The target is a DUF1573 domain-containing protein from Rhodothermales.

Target sequence: MALRLLLLALLAASASAQGRLAFDAEILDLGRIAEADGPVERTFRFTNAGDQPVRLTSVEASCGCTTPSWTEDAVAPGEEGVIRVAYDPAGRPGDFEKAVFVQAEGAEPNAVTLRVEGVVRPALADAGERIGSLAFNHTTADAGVAPAGEPLQTAFQFANAGAGPVRIERVDAPEGVEVASPSRPIFPDGLGGLFVSVADPAVLAEADAVAFEIVLHTTDAEAPVKRVTVTGRVGPPRVIPDGE

Starting binder sequence: MKNKKLYQFGAIEIFGEKNILSYAIEDEEGNLKFIKLKLINNRFIPLKLSEEEKKKILEIYKKYQ

A model of the two together, with the target as the first chain:
Amino acid sequence: MALRLLLLALLAASASAQGRLAFDAEILDLGRIAEADGPVERTFRFTNAGDQPVRLTSVEASCGCTTPSWTEDAVAPGEEGVIRVAYDPAGRPGDFEKAVFVQAEGAEPNAVTLRVEGVVRPALADAGERIGSLAFNHTTADAGVAPAGEPLQTAFQFANAGAGPVRIERVDAPEGVEVASPSRPIFPDGLGGLFVSVADPAVLAEADAVAFEIVLHTTDAEAPVKRVTVTGRVGPPRVIPDGE
Amino acid sequence: MKNKKLYQFGAIEIFGEKNILSYAIEDEEGNLKFIKLKLINNRFIPLKLSEEEKKKILEIYKKYQ
């Protein structure tokens, strides 16, 4: 009787013996943070909800996070552990979603993917040249000198420094100018841009000088119509030295 | 008439560098051109895209779908 009960108890404990990582949250939302704020720390907390010890063996974060730190000792059943991550917003404006890959011994499952997300307010939103809600890196783009027979190309960057989304509904430019513009709204703290290409800038040139305006028609109530300028020049043909 | 659609992507996340502009440009037929530009002295200098960088940009572009 007693030996069979002891054997059954041992078999039952053995059959159910596993650690388990139970996280309070597998996604941490950093909310709105600024590009200039320096790294932002967050902590994932977990309980070992199993009946055997668990040990975190690796925690790897995708690009943008500093090296994580974590509870390195074994975590007994019912006890808590942590994983600390920091997200560095410098140079990373806009929406982000980053994975944190966790591996553990003694747990089933033995791997968990955590996420850190949020939006970074770009430095451009505060330092840029404003046309309504959009803050531009420049409102006159110097495209430089295009050698004869080569395209004139430049770009604009802008951030939404306003409180509401901005959609660019239509872009007007002179004939022969191609503009690539955002197809989605630019949400607050979001980035957008234009890419401008003139395949034959000589058609637009006056005495080798090129200057033209691009008109953006937008949903931005502060300035629905926005005007930016491209300047440049057409130079002599590119000289390619003869071969040897 | 039609302007090409531009999809701007994070430069640090793809290239590990600030002052880089990264775009996918979609033409009227849905063909994509990937562009990497570095801003030096108010000029945009085209840079080559590695196959790994193109793959990263394409993965991000597909999320817009």

Every structure and outcome here comes from computation, not measurement.

What does L6F, in the binder's first strand, do?

Result: A large predicted loss. L6 lies against target A180, S181, L194 and F195, and its backbone hydrogen-bonds to that of S181. The variant has no reliable placement on the target. A rigid aromatic ring may fit this largely nonpolar patch less well than leucine.

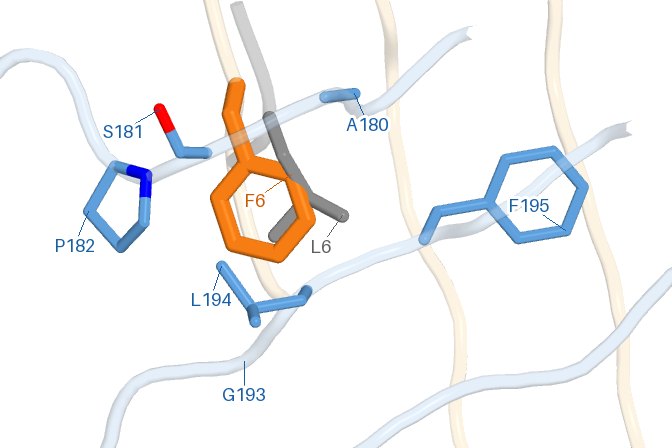
L6F with target A180, S181, L194 and F195; the old side chain is gray, the new one orange and the target's residues blue. Only one of the repeated predictions is pictured each time, with dashes for its possible hydrogen bonds; a bond that most other predictions lack is treated as absent in the text.

How does L6T fare together with Y23F, in the second strand?

Result: The pair brings a predicted loss, with an uncertain binding position. Threonine offers less nonpolar surface than L6, and phenylalanine drops the hydroxyl of Y23, which only grazes target A155, F156 and L194. Either could be responsible.

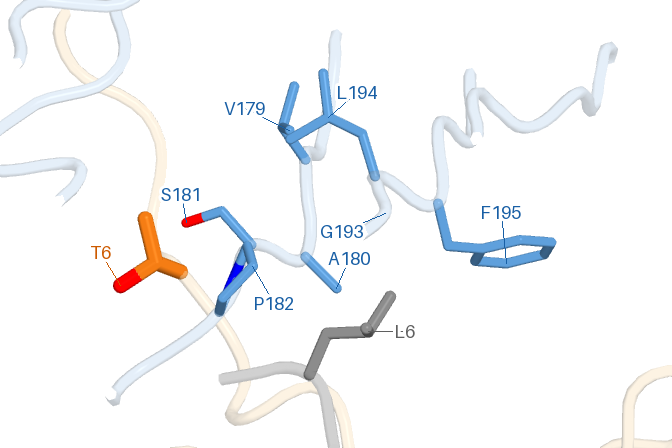
L6T, laid onto the earlier design's pose, with target A180, S181, L194 and F195.

What about L6Y combined with E13M, in the first helix?

Result: The predicted loss is large, and no dependable complex emerges. Tyrosine puts another ring at position 6, while methionine removes the charge with which E13 forms a salt bridge to target K98. The two effects cannot be separated.

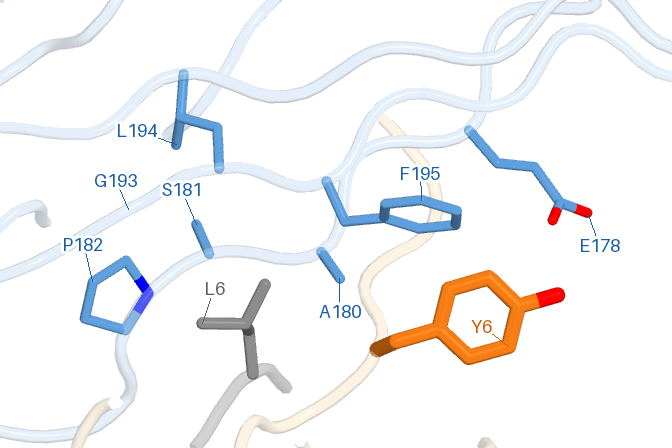
L6Y, laid onto the earlier design's pose, with target A180, S181, L194 and F195.

What happens when K5R and L6N alter neighboring positions?

Result: This variant suffers a large predicted loss and cannot be placed reliably. K5 rests on target S183, and arginine preserves its charge. Putting polar asparagine in leucine's nonpolar site is the likelier cause, though neither substitution is tested alone.

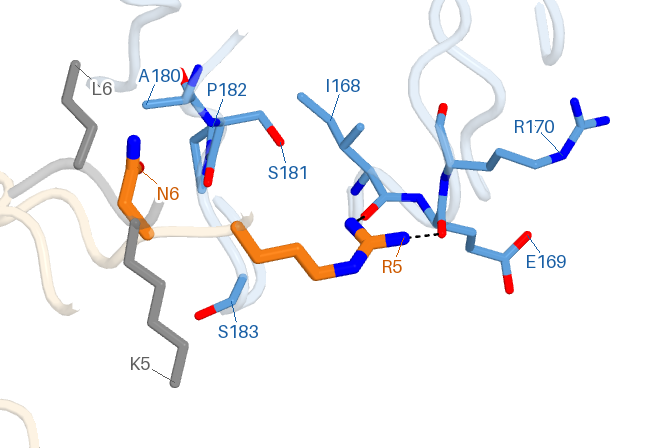
K5R and L6N with target A180, S181, P182 and S183.

What is the effect of E13L by itself?

Result: A predicted loss. E13 lies against target R92 and pairs with K98, so its negative charge complements a positive patch. Leucine cannot form that salt bridge, which may explain why the binder's position becomes uncertain.

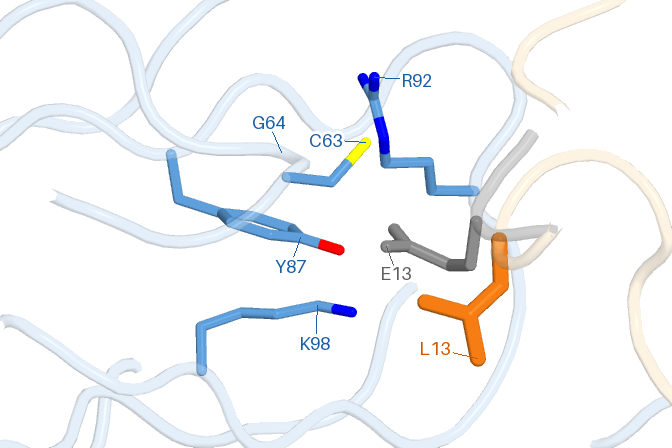
E13L, laid onto the earlier design's pose, with target R92 and K98.

How do two loop substitutions, K18L and N42H, compare with the running best?

Result: Together they give a predicted loss. Binder K18 leans on target A90 and G91, while N42 just brushes target D142. With no trustworthy model of the new complex, it is unclear whether the branched leucine or the larger histidine is at fault.

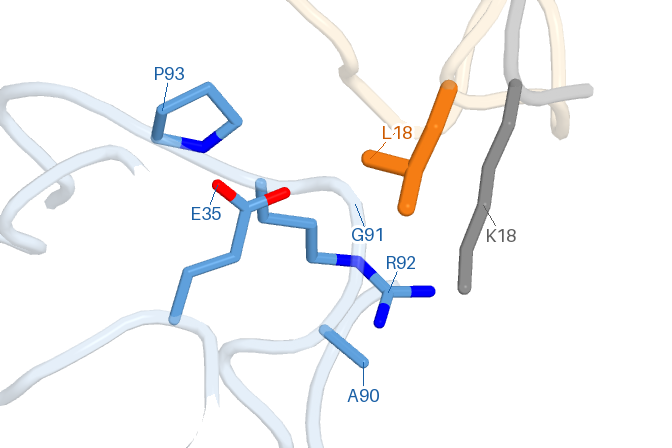
K18L, laid onto the earlier design's pose, with target A90, G91 and R92.

What does Q8F do in the first strand?

Result: It produces a predicted loss and leaves the binding arrangement in doubt. Q8 hydrogen-bonds to the backbone of target G193. Phenylalanine cannot make that bond and adds bulk, so a polar side chain probably suits this spot better.

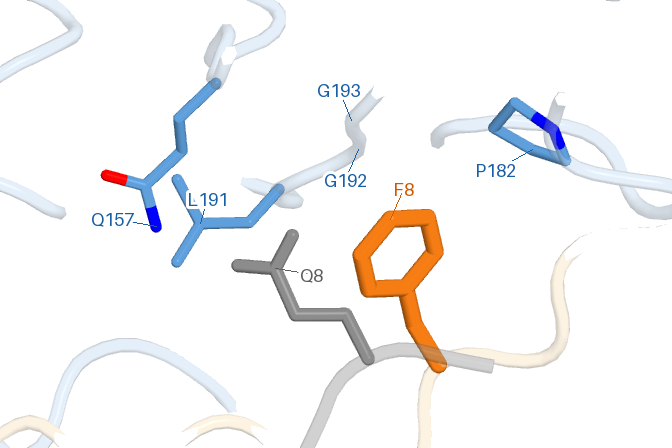
Q8F with target Q157, G192 and G193.

How does the binder respond to I14L with K18P?

Result: The prediction is essentially unchanged, and neither substitution is carried forward. Position 14, in the first helix, has no consistent target contact with either side chain. P18 still touches target G91 but loses A90, while binder M1 picks up target A173. A positive charge at position 18 appears dispensable.

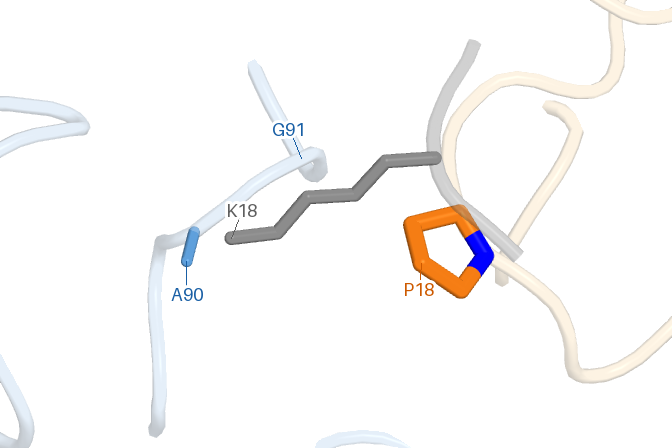
K18P with target A90 and G91.

What follows from F44T, in the fourth strand?

Result: A large predicted loss follows. F44 sits against target A155, and with threonine the binder has no well-defined position. The small, polar side chain probably cannot replace the ring's broad nonpolar surface.

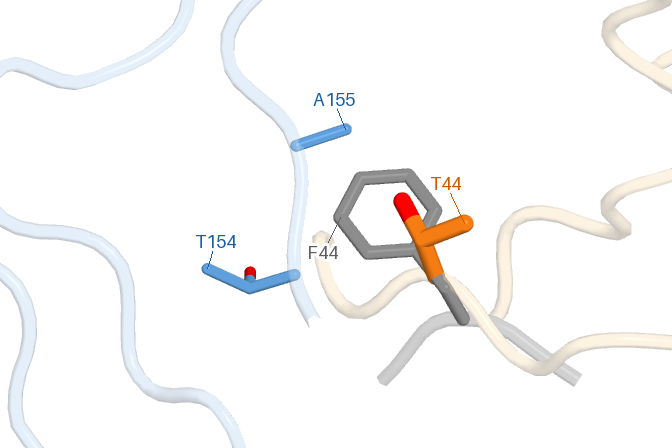
F44T with target T154 and A155.

What if L6A is paired with F44R?

Result: Again the predicted loss is large, and the model of the complex is unreliable. Alanine removes most of the side chain facing target A180, L194 and F195, while arginine brings charge to the nonpolar contact with target A155. Both plausibly contribute.

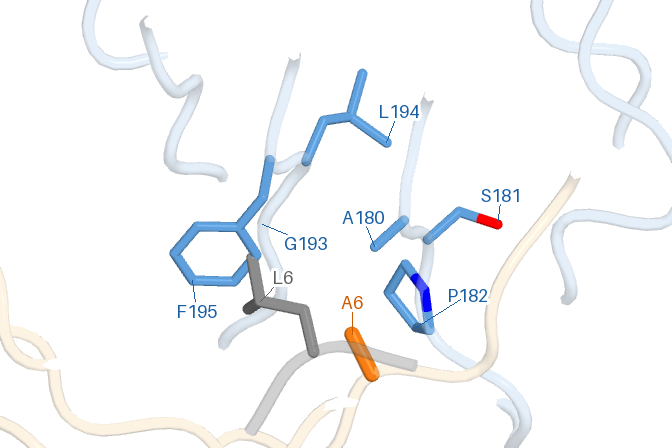
L6A with target A180, S181, L194 and F195.

Where do K5G and Y23Q leave the design?

Result: They leave it with a large predicted loss and no settled placement. Glycine removes the side chain touching target S183 and may loosen the first strand. Glutamine removes the ring near target A155, F156 and L194. The blame cannot be assigned to either alone.

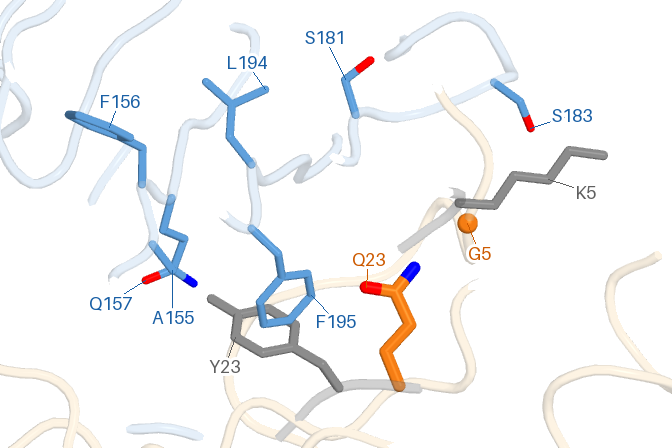
K5G and Y23Q with target A155, F156, S183 and L194.

What does K18F do on its own?

Result: The outcome is a predicted loss, with the binder's position uncertain. Since the proline variant holds level without lysine's charge, the likelier problem is a bulky hydrophobic group beside target A90 and G91. That would also fit the K18L variant.

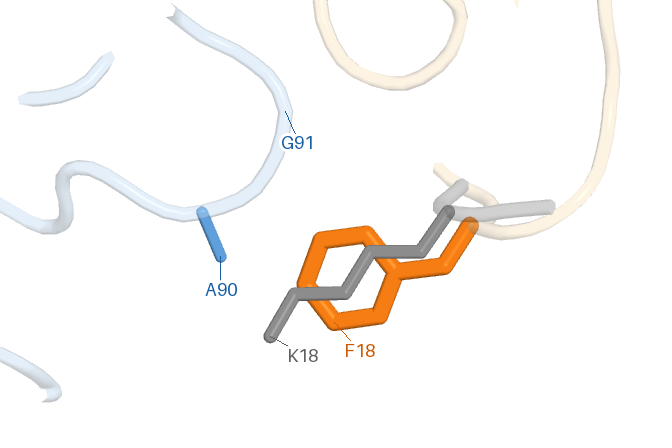
K18F with target A90 and G91.

How does S22A, in the second strand, fare with Y64A, in the second helix?

Result: A predicted gain makes this the running best, and both substitutions are carried forward. Position 22 has no lasting target contact before or after. Y64 lies against target R184, whereas A64 hydrogen-bonds to it through the backbone, perhaps because the smaller residue allows a closer approach. Binder Q8 loses its bond to target G193. Neither substitution can be credited alone.

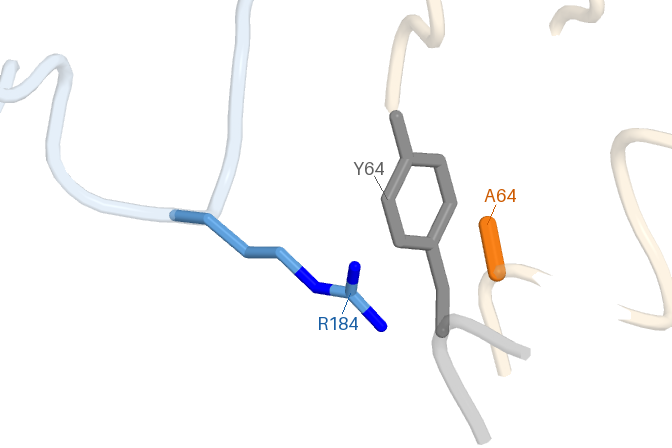
Y64A with target R184.

What do L21E, in the second strand, and F44L do together?

Result: They register a predicted loss against the running best. E21 keeps leucine's contact with target Q157 and adds a hydrogen bond, L44 still touches target A155, and binder Q8 regains its bond to target G193. These contacts do not explain the loss, although the smaller surface of L44 or the new charge could matter.

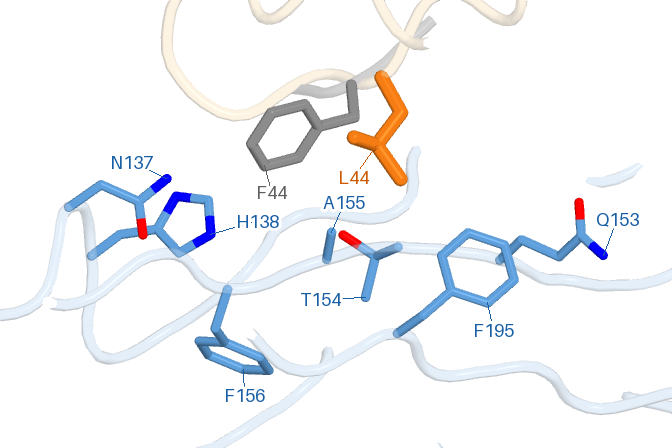
F44L with target Q153, T154, A155 and F195.

What is the effect of L37F, in the third strand?

Result: This substitution yields a predicted gain and joins the running best. L37 touches target F195, whereas F37 rests on target A155. Binder L39 also reaches A155, and binder Y23 and N42 gain hydrogen bonds to the backbones of target F156 and T140, respectively, though A64 loses its bond to target R184. The larger ring may seat this face of the binder more snugly.

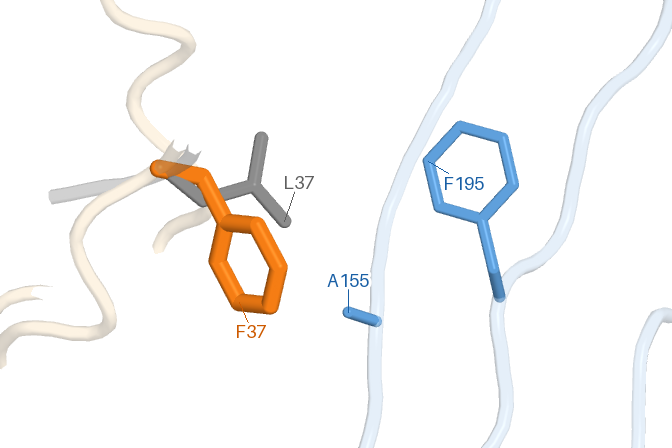
L37F with target A155 and F195.

What happens with E13R?

Result: A large predicted loss. In the running best, E13 forms salt bridges with both target R92 and K98, while R13 only skims target D95. Binder L39 loses target A155 and binder N42 loses its bonds to target T140 and D142, although A64 regains its bond to target R184. Repulsion from the positive patch would explain why reversing the charge costs more than removing it with leucine.

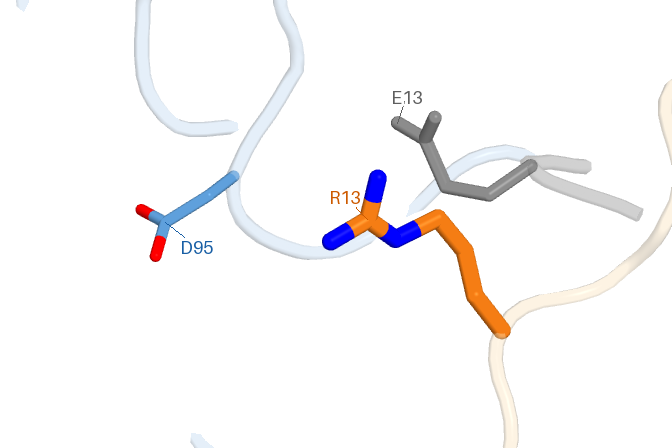
E13R with target D95, the old binder laid onto the new pose.

How does G10N, in a loop, combine with L21I?

Result: The pair delivers a predicted gain, and both are carried forward. G10 has no regular target contact, and N10 merely grazes target G91. I21 rests on target Q157, as leucine does. Binder N3, L39 and N42 lose contacts with target V171, A155 and D142, respectively. The contacts do not account for the gain, though isoleucine's preference for strands might help.

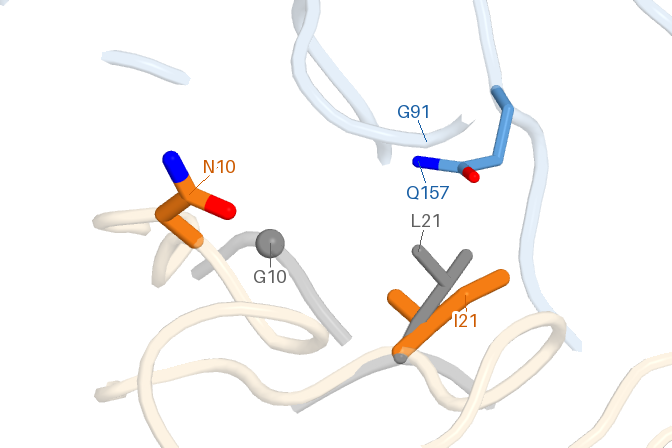
G10N and L21I with target G91 and Q157.

This variant is the best overall, carrying G10N, L21I, S22A, L37F and Y64A. It shows a large predicted gain over the start, and its interface is modelled with confidence.

Final binder sequence: MKNKKLYQFNAIEIFGEKNIIAYAIEDEEGNLKFIKFKLINNRFIPLKLSEEEKKKILEIYKKAQ

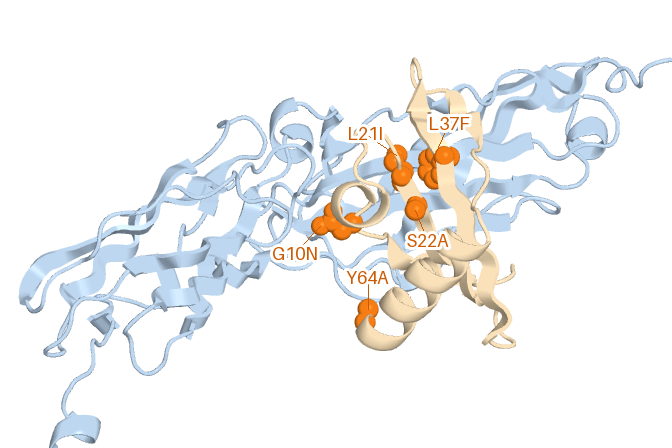
The final complex, with the target pale blue, the binder pale orange and side chains that differ from the start as orange spheres.

The predictions favor a binder whose first strand pairs with the target backbone at S181 through K4 and L6, with K4 also forming a salt bridge to target E178. Leucine is preferred at position 6, against target A180, L194 and F195. Every variant replacing it shows a predicted loss, though only phenylalanine is tested alone.

Hydrophobic side chains carry the neighboring surface. Binder I25 and I35 meet target F195, F37 covers target A155, and F44 lies against target Q153, T154 and F195. Phenylalanine is the favored choice at both 37 and 44. Around target Q157, the best design uses I21 for packing and Q8 and Y23 for hydrogen bonds. Position 13 is best left negatively charged, facing target R92 and K98.

The predictions argue against aromatic rings at binder positions 6, 8 and 18, a small polar residue at 44, and a hydrophobic or, above all, positive residue at 13.